Side-chain substitutions in a minibinder against a Blattabacterium LAGLIDADG protein

The target is a homing endonuclease LAGLIDADG domain-containing protein from Blattabacterium, or possibly one domain of it. Its binding site is assembled mostly from helices and loops, and it mixes hydrophobic, polar and charged residues.

Target sequence: MKKKFIQKFQINWNKVILYIRNHFYIEGEIDLIGIIYLIGIQELGKGKNIFLNREDKINILHISICRILEPFGYYRFIGRDREGWPHYLLKKDLPFLNKEEQSFLIKKAIIRYMSEENILEDIQKS

The starting design, a 73-residue minibinder, meets this site with its first and third helices and neighbouring loops.

Starting sequence: MIDPRLNSLVKQAFEFVDVSLALEEEVRKRGITTEEELRAAAEEMKEKSKKDGQEYQFYEMQLAFIYHFVIKQ

The predicted pose of the binder on its target:
């Protein structure tokens, strides 16, 4: 009973990859951490073109993780500070996950995020 | 702070950020204005890191971010 689910997951992940490839004209490997950073930049909004120090860049990755995991109950958005940074509360501890399970959770969360932004509209309707 | 239970991602995050900062510094120092210059600088830095026994990995997403959000703005 293998997997219409896994096949559908791969189709949707490939749609995410294709979208990013076409918007940034990327011919080579598209890495997961780069996608997470892109989402974090999107969520920060205005000021995304300012020079960001090391801690700012780490925080961008952090807010991205919070945002994509919020629909799964792990985090709750609580507001933006005066500089525009979104803030989240941890609501539920992440389970113990091996490397592959971490990757799968994050990819599933990214697929959902892209669907909510109407980038991958067919995902939610199929 | 990325949740430490995502430990593989935490390691990749620190690597990604430190490499990005190093390349952004080169962009500013050299006055890089084109994608071709950026790729050349990244390749130079990768080759230098190999000689030092460290191997920087530059991902295509990373180069695209620097070009579109640091150089082109």
């Amino acid at each position: 009973m293998k997997k219409k689910f896994i096949q559908k997951f791969q189709i949707n992940w490939n749609k995410v990859i294709l979208y990013i490839r076409n918007h940034f004209y990327i011919e080579g490997e598209i890495d997961l951490i780069g996608i997470i950073y892109l989402i974090g930049i999107q969520e920060l909004g205005k000021g995304k073109n300012i020079f960001l120090n090391r801690e700012d860049k780490i925080n961008i990755l952090h807010i991205s993780i919070c945002r994509i995991l919020e629909p799964f109950g792990y985090y709750r958005f609580i507001g933006r500070d005066r500089e525009g940074w979104p803030h989240y509360l941890l609501k539920k501890d992440l389970p113990f996950l091996n490397k592959e399970e971490q990757s799968f959770l994050i990819k599933k969360a990214i697929i959902r995020y892209m669907s909510e932004e109407n980038i991958l509209e067919d995902i939610q309707k199929s | 702070m990325i949740d430490p239970r995502l430990n593989s991602l935490v390691k990749q995050a620190f690597e990604f950020v430190d490499v990005s900062l190093a390349l952004e510094e080169e962009v500013r120092k050299r006055g890089i204005t084109t994608e071709e210059e950026l790729r050349a600088a990244a390749e130079e830095m990768k080759e230098k890191s190999k000689k030092d026994g460290q191997e920087y990995q530059f991902y295509e997403m990373q180069l695209a971010f620097i070009y579109h959000f640091v150089i082109k703005q």

All structures and effects on binding described here are computational predictions, and none is measured. Each candidate makes substitutions in the baseline, the best binder so far, and these are carried forward only if it becomes the new baseline.

1. With serine in place of Tyr59, predicted affinity improves over the starting design. In this binder loop, tyrosine rests against target Asp31, whereas serine hydrogen-bonds to it. A small hydroxyl side chain may suit the carboxylate in this setting, without being essential. This candidate becomes the baseline.

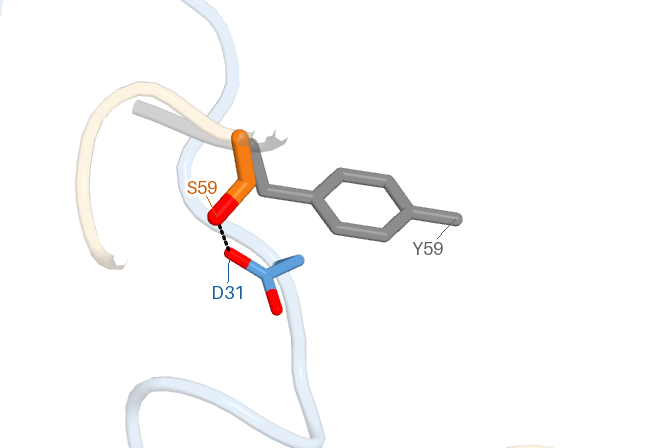
Serine (orange, new) in place of Tyr59 (gray, old), beside target Asp31 (blue). Here and below, any dashes link polar atoms that lie close in one sampled model; a bond that most other predictions lack is treated as absent in the text.

2. Versus the baseline, the candidate with alanine in place of Leu9 and leucine in place of Val17 is predicted to be a far weaker binder. Both lie in the first helix, where Leu9 nestles among target Ile33, Ile36, Ile65 and Ile106, and Val17 meets target Arg54, Lys57 and Ile58. No reliable bound arrangement emerges for the candidate, so lost packing and crowding remain conjectures.

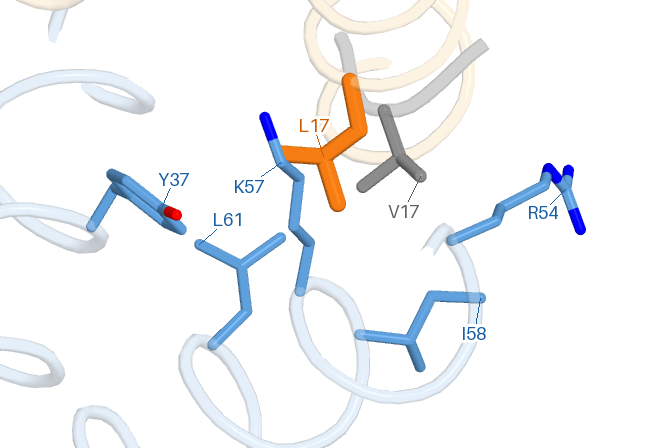
Leucine in place of Val17, with target Arg54, Lys57 and Ile58.

3. Relative to the baseline, leucine in place of Met61 makes the modelled interaction neither stronger nor weaker. From the third helix, either side chain touches target Ile20, Ile26, Ile30, Gly34 and Ile35, suggesting that this pocket accepts hydrophobic residues of similar size. Methionine stays.

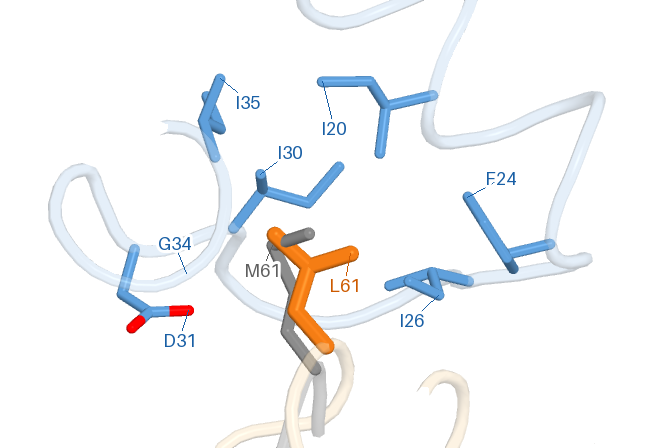
Leucine in place of Met61, among target Ile20, Ile26, Ile30 and Ile35.

4. Leucine in place of Phe65 is a predicted improvement. This third-helix position keeps its contacts with target Gly34, Tyr37 and Leu38. Nearby, binder Met61 trades target Ile26 for Leu38, and binder His68 and Phe69 reach target Phe24. The smaller hydrophobic residue may let the helix settle better. This candidate becomes the baseline.

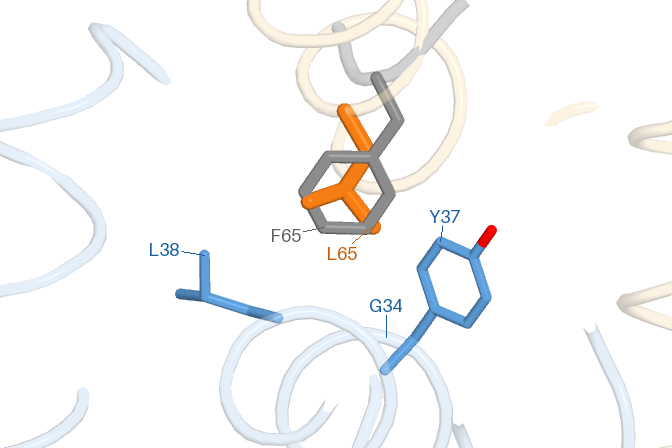
Leucine in place of Phe65, with target Gly34, Tyr37 and Leu38.

5. With tyrosine in place of Glu24, the computed interaction is undermined. The first-helix glutamate forms a salt bridge with target Lys57, while tyrosine lies against target Phe51. Aromatic contact apparently fails to repay the lost charge pair.

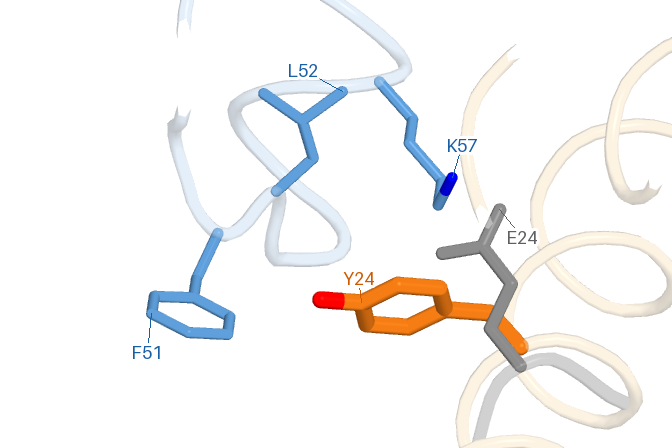
Tyrosine in place of Glu24, with target Phe51, Leu52 and Lys57.

6. For the candidate with alanine in place of Asp18, predicted binding persists essentially unchanged. The first helix loses a salt bridge to target Arg54, and alanine finds no lasting partner. This charge pair seems to add little, perhaps because water solvates its members about as well.

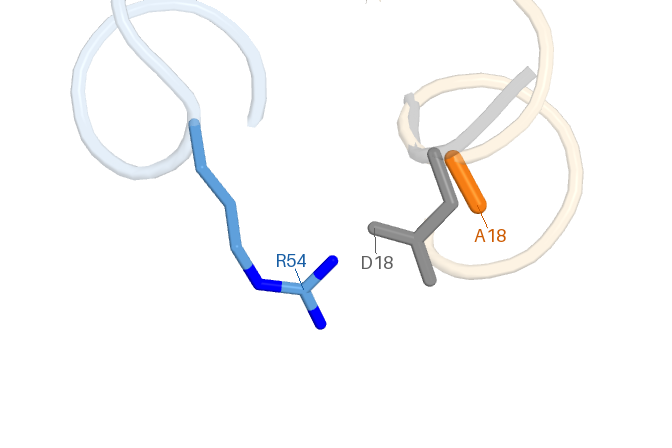
Alanine in place of Asp18, beside target Arg54.

7. With isoleucine in place of Leu6 and serine in place of Ala13, predicted affinity is retained. Binder position 6, in the N-terminal loop, keeps target Leu94 and Gln102 and exchanges target Ile65 for Ile106. In the first helix, serine only grazes the target, as alanine does. Both substitutions roughly conserve size, which may explain the tolerance.

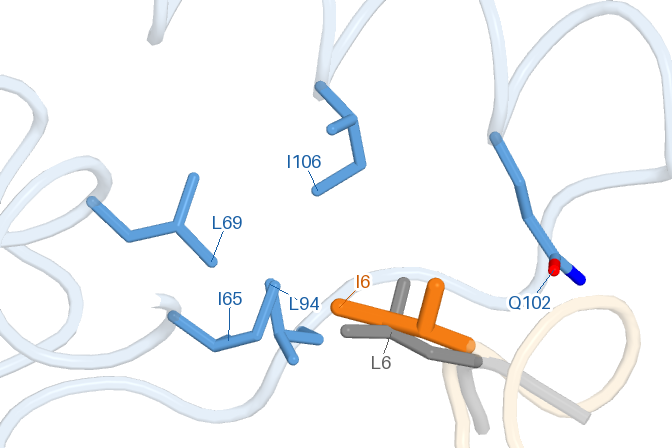
Isoleucine in place of Leu6, with target Ile65, Leu94, Gln102 and Ile106.

8. The candidate with valine in place of Asp18 and lysine in place of Ser59 is predicted to bind about as well as the baseline. Valine gives up the salt bridge to target Arg54, and lysine touches target Asp31 without serine's hydrogen bond. Neither polar link appears indispensable here.

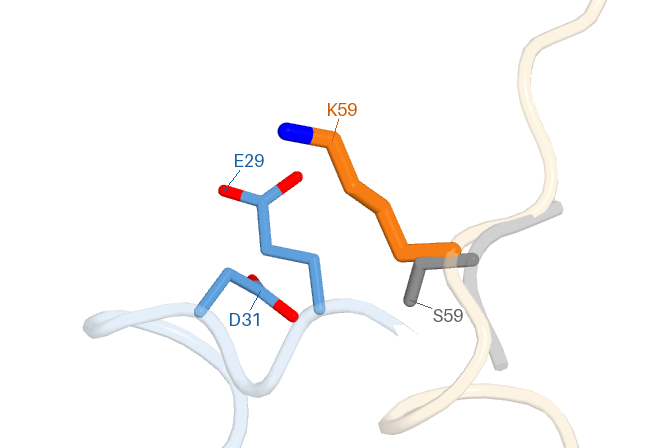
Lysine in place of Ser59, with target Glu29 and Asp31.

9. Relative to the baseline, leucine in place of Val17 and glutamine in place of Leu65 make the modelled interaction far weaker. Binder Leu17 leaves target Arg54 and adds target Tyr37 and Leu61. Binder Gln65 hydrogen-bonds to the backbone of target Gly34 but loses target Leu38. Burying an amide may be costly, and Leu17 is suspect because candidate 2 shares it, but neither is tested alone.

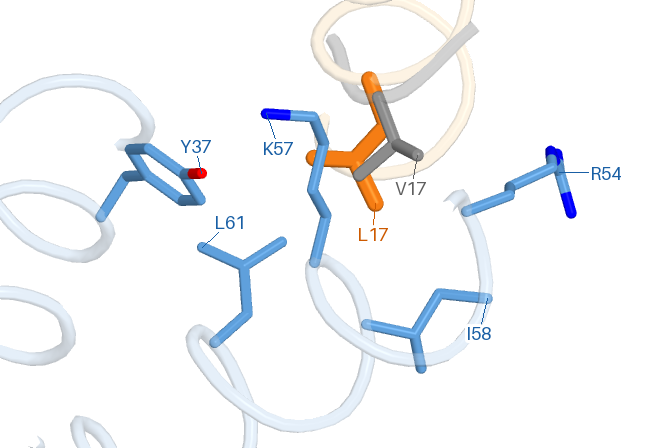
Leucine in place of Val17, with target Tyr37, Lys57, Ile58 and Leu61.

10. Histidine in place of Asn7 is predicted to make little difference. At the start of the first helix, the side-chain hydrogen bond to target Gln102 disappears, while the one from the binder's backbone survives. A new salt bridge between binder Arg5 and target Asp93 may offset any loss.

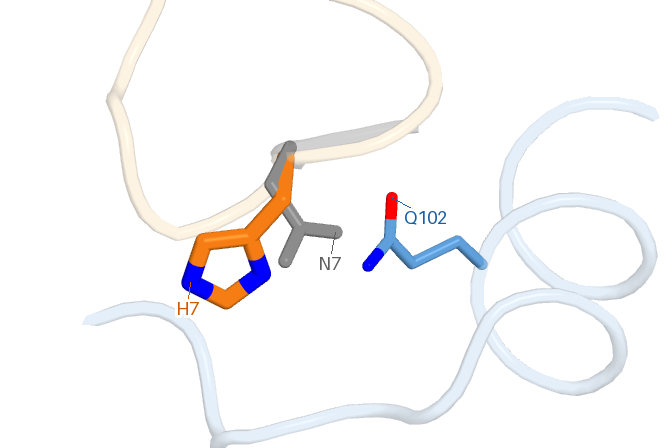
Histidine in place of Asn7, beside target Gln102.

11. With tyrosine in place of Phe69, the computed interaction is undisturbed. This third-helix ring still covers target Phe24, Leu38 and Ile41, and an added contact with target Lys48 brings no evident benefit.

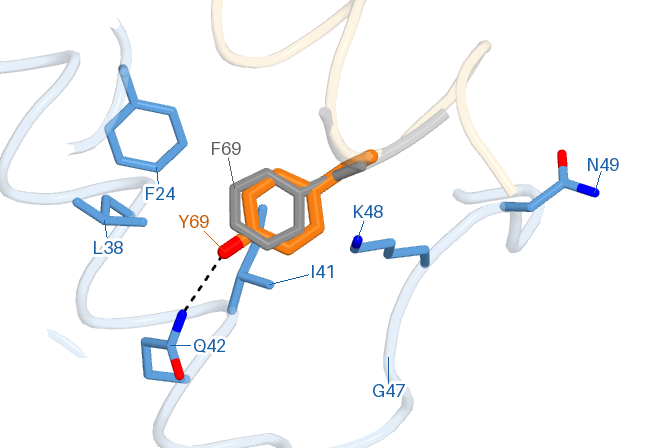
Tyrosine in place of Phe69, with target Phe24, Leu38, Ile41 and Lys48.

12. For the candidate with aspartate in place of Glu60 and leucine in place of Met61, predicted binding improves. At the start of the third helix, glutamate merely touches target Gly28, whereas the shorter aspartate hydrogen-bonds to its backbone. Both new residues also contact target Ile26 and form backbone-to-backbone hydrogen bonds with target Glu29. Leucine alone is neutral in candidate 3, on an earlier baseline, so the gain may come from aspartate or from the combination. Both pass into the new baseline.

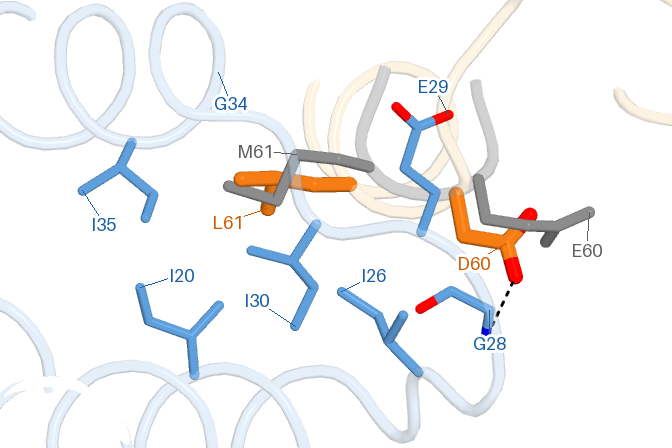
Aspartate in place of Glu60 and leucine in place of Met61, with target Ile26, Gly28, Glu29 and Ile30.

13. With histidine in place of Ile2 and leucine in place of Val70, predicted affinity is retained. Near the binder's N terminus, position 2 releases target His62 and Ile65. In the third helix, position 70 keeps target Phe51 and adds target Asn49 and Ile50. The loss and the gain may cancel.

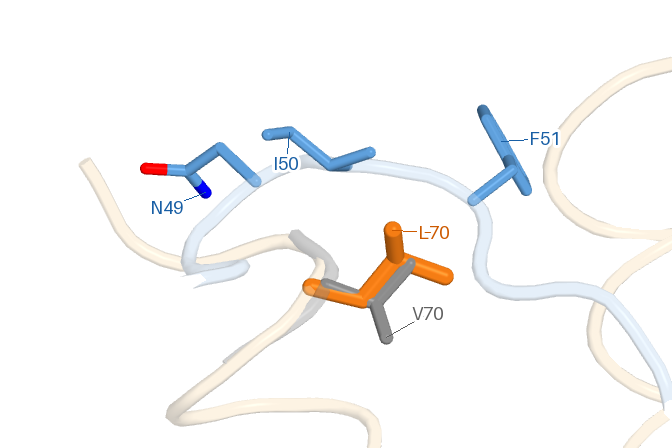
Leucine in place of Val70, with target Asn49, Ile50 and Phe51.

14. Versus the baseline, the candidate with tryptophan in place of Glu24 is predicted to be the weaker binder. The indole spreads over target Phe51, Leu52 and Lys57 but cannot reproduce glutamate's salt bridge to the lysine. As in candidate 5, charge seems more useful here than aromatic surface.

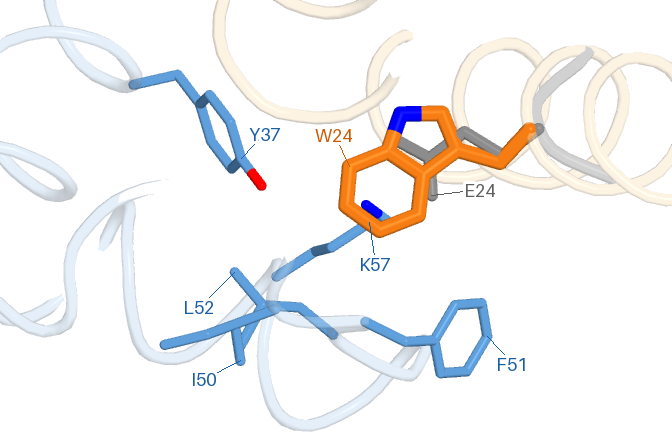
Tryptophan in place of Glu24, with target Phe51, Leu52 and Lys57.

15. Relative to the baseline, lysine in place of Ser59 and alanine in place of Phe69 make the modelled interaction weaker. Lysine drops the hydrogen bond to target Asp31, and alanine falls short of target Leu38 and Ile41. Since candidate 8 tolerates this lysine, the missing ring is the likelier cause, though it is not isolated.

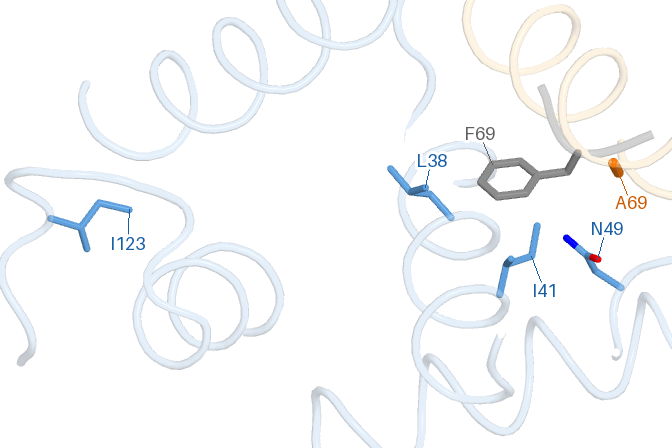
Alanine in place of Phe69, with target Leu38, Ile41 and Asn49.

16. Tyrosine in place of Ala13 is a predicted impairment. The ring presses on target Ile33 and Leu61, which alanine only brushes. Meanwhile binder Val17 loses target Ile58, and binder Ile2 loses target His62 and Ile65. The bulk may wedge the first helix out of position.

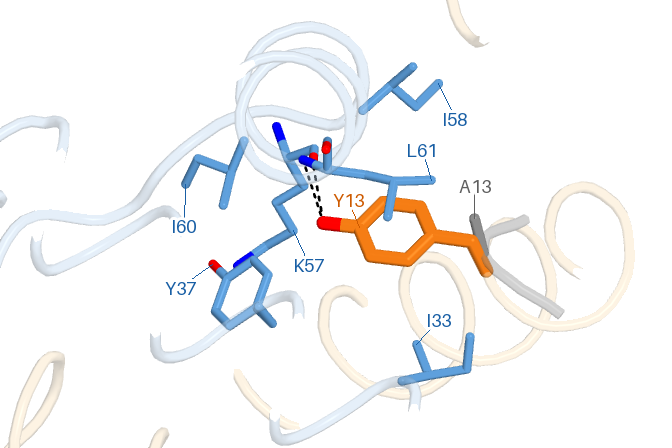
Tyrosine in place of Ala13, with target Ile33, Ile58 and Leu61.

17. With isoleucine in place of Ser8 and tyrosine in place of Ser59, the computed interaction is essentially undisturbed. In the first helix, isoleucine keeps the backbone hydrogen bond to target Gln102 and extends its packing to target Gln102 and Ser103. Tyrosine forfeits the hydrogen bond to target Asp31. Either the added packing compensates, or serine matters less than in candidate 1.

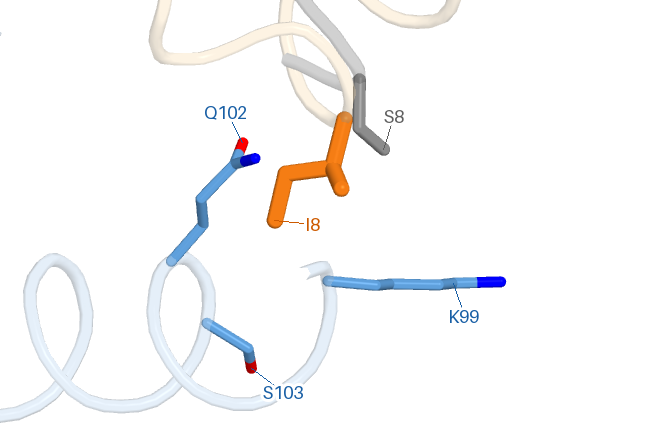
Isoleucine in place of Ser8, with target Lys99, Gln102 and Ser103.

18. For the candidate with glutamate in place of Asp18 and tryptophan in place of Ala64, predicted binding stays about level. Glutamate preserves the salt bridge to target Arg54. In the third helix, tryptophan keeps alanine's partners, target Phe24 and Ile26, and hydrogen-bonds to the backbone of the former. There appears to be room for a large ring here.

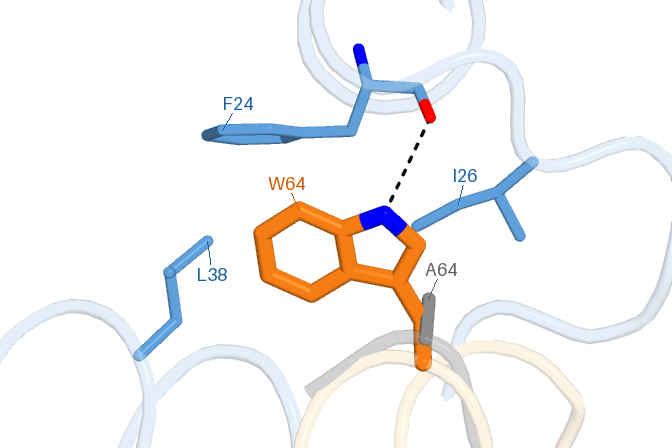
Tryptophan in place of Ala64, with target Phe24, Ile26 and Leu38.

19. With valine in place of Ala13, predicted affinity is retained. Valine makes fuller contact than alanine with target Ile33 and Leu61, without the losses elsewhere that accompany tyrosine. The space apparently admits a modest increase in size.

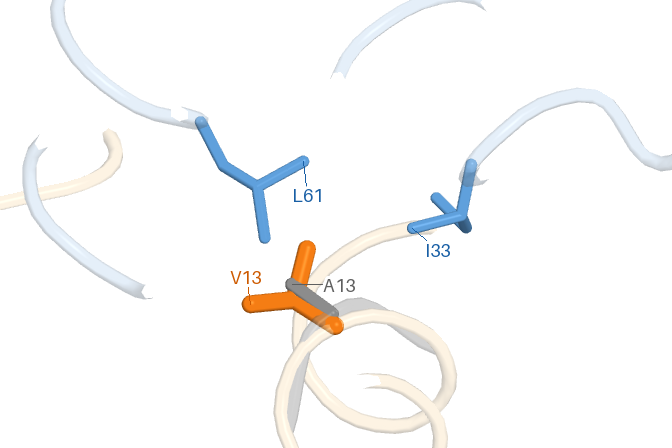
Valine in place of Ala13, with target Ile33 and Leu61.

The best design is candidate 12, which is predicted to bind far better than the start. It carries serine in place of Tyr59, aspartate in place of Glu60, and leucine in place of both Met61 and Phe65.

Final sequence: MIDPRLNSLVKQAFEFVDVSLALEEEVRKRGITTEEELRAAAEEMKEKSKKDGQEYQFSDLQLALIYHFVIKQ

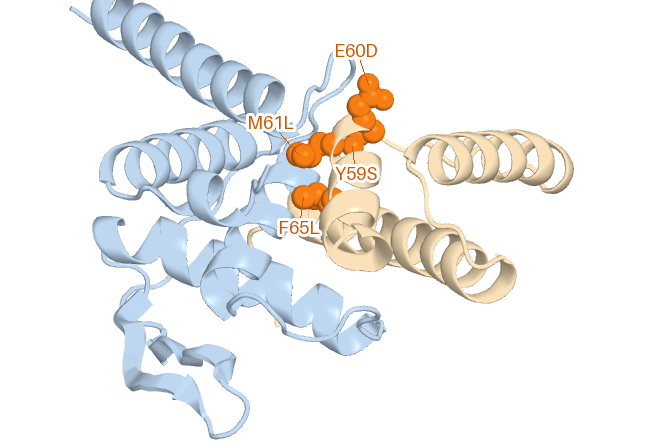
The final complex, with the target in pale blue, the binder in pale orange and the side chains that differ from the start as orange spheres.

The predictions favor a binder that lays two hydrophobic helical faces on this target and secures their edges with polar contacts. On the binder's first helix, Leu9, Phe16 and Val17 cover a surface that includes target Ile33, Tyr37 and Ile58. Binder position 13 is best kept small, and glutamate is preferred at position 24, opposite target Lys57. In and just before the third helix, the favored arrangement sets short polar residues, Ser59 and Asp60, against the target loop from Gly28 to Asp31. Leucines at binder positions 61 and 65 and an aromatic ring at 69 then cover the hydrophobic patch around target Ile35, Leu38 and Ile41.

Binder positions 7 and 18 tolerate the changes tried, as do 2, 6, 8, 64 and 70 within paired substitutions. The predictions disfavor large aromatic residues at binder positions 13 and 24. Less certainly, because the evidence comes from pairs, they also argue against trimming binder Leu9 or Phe69 to alanine, enlarging Val17 to leucine, or putting glutamine at position 65.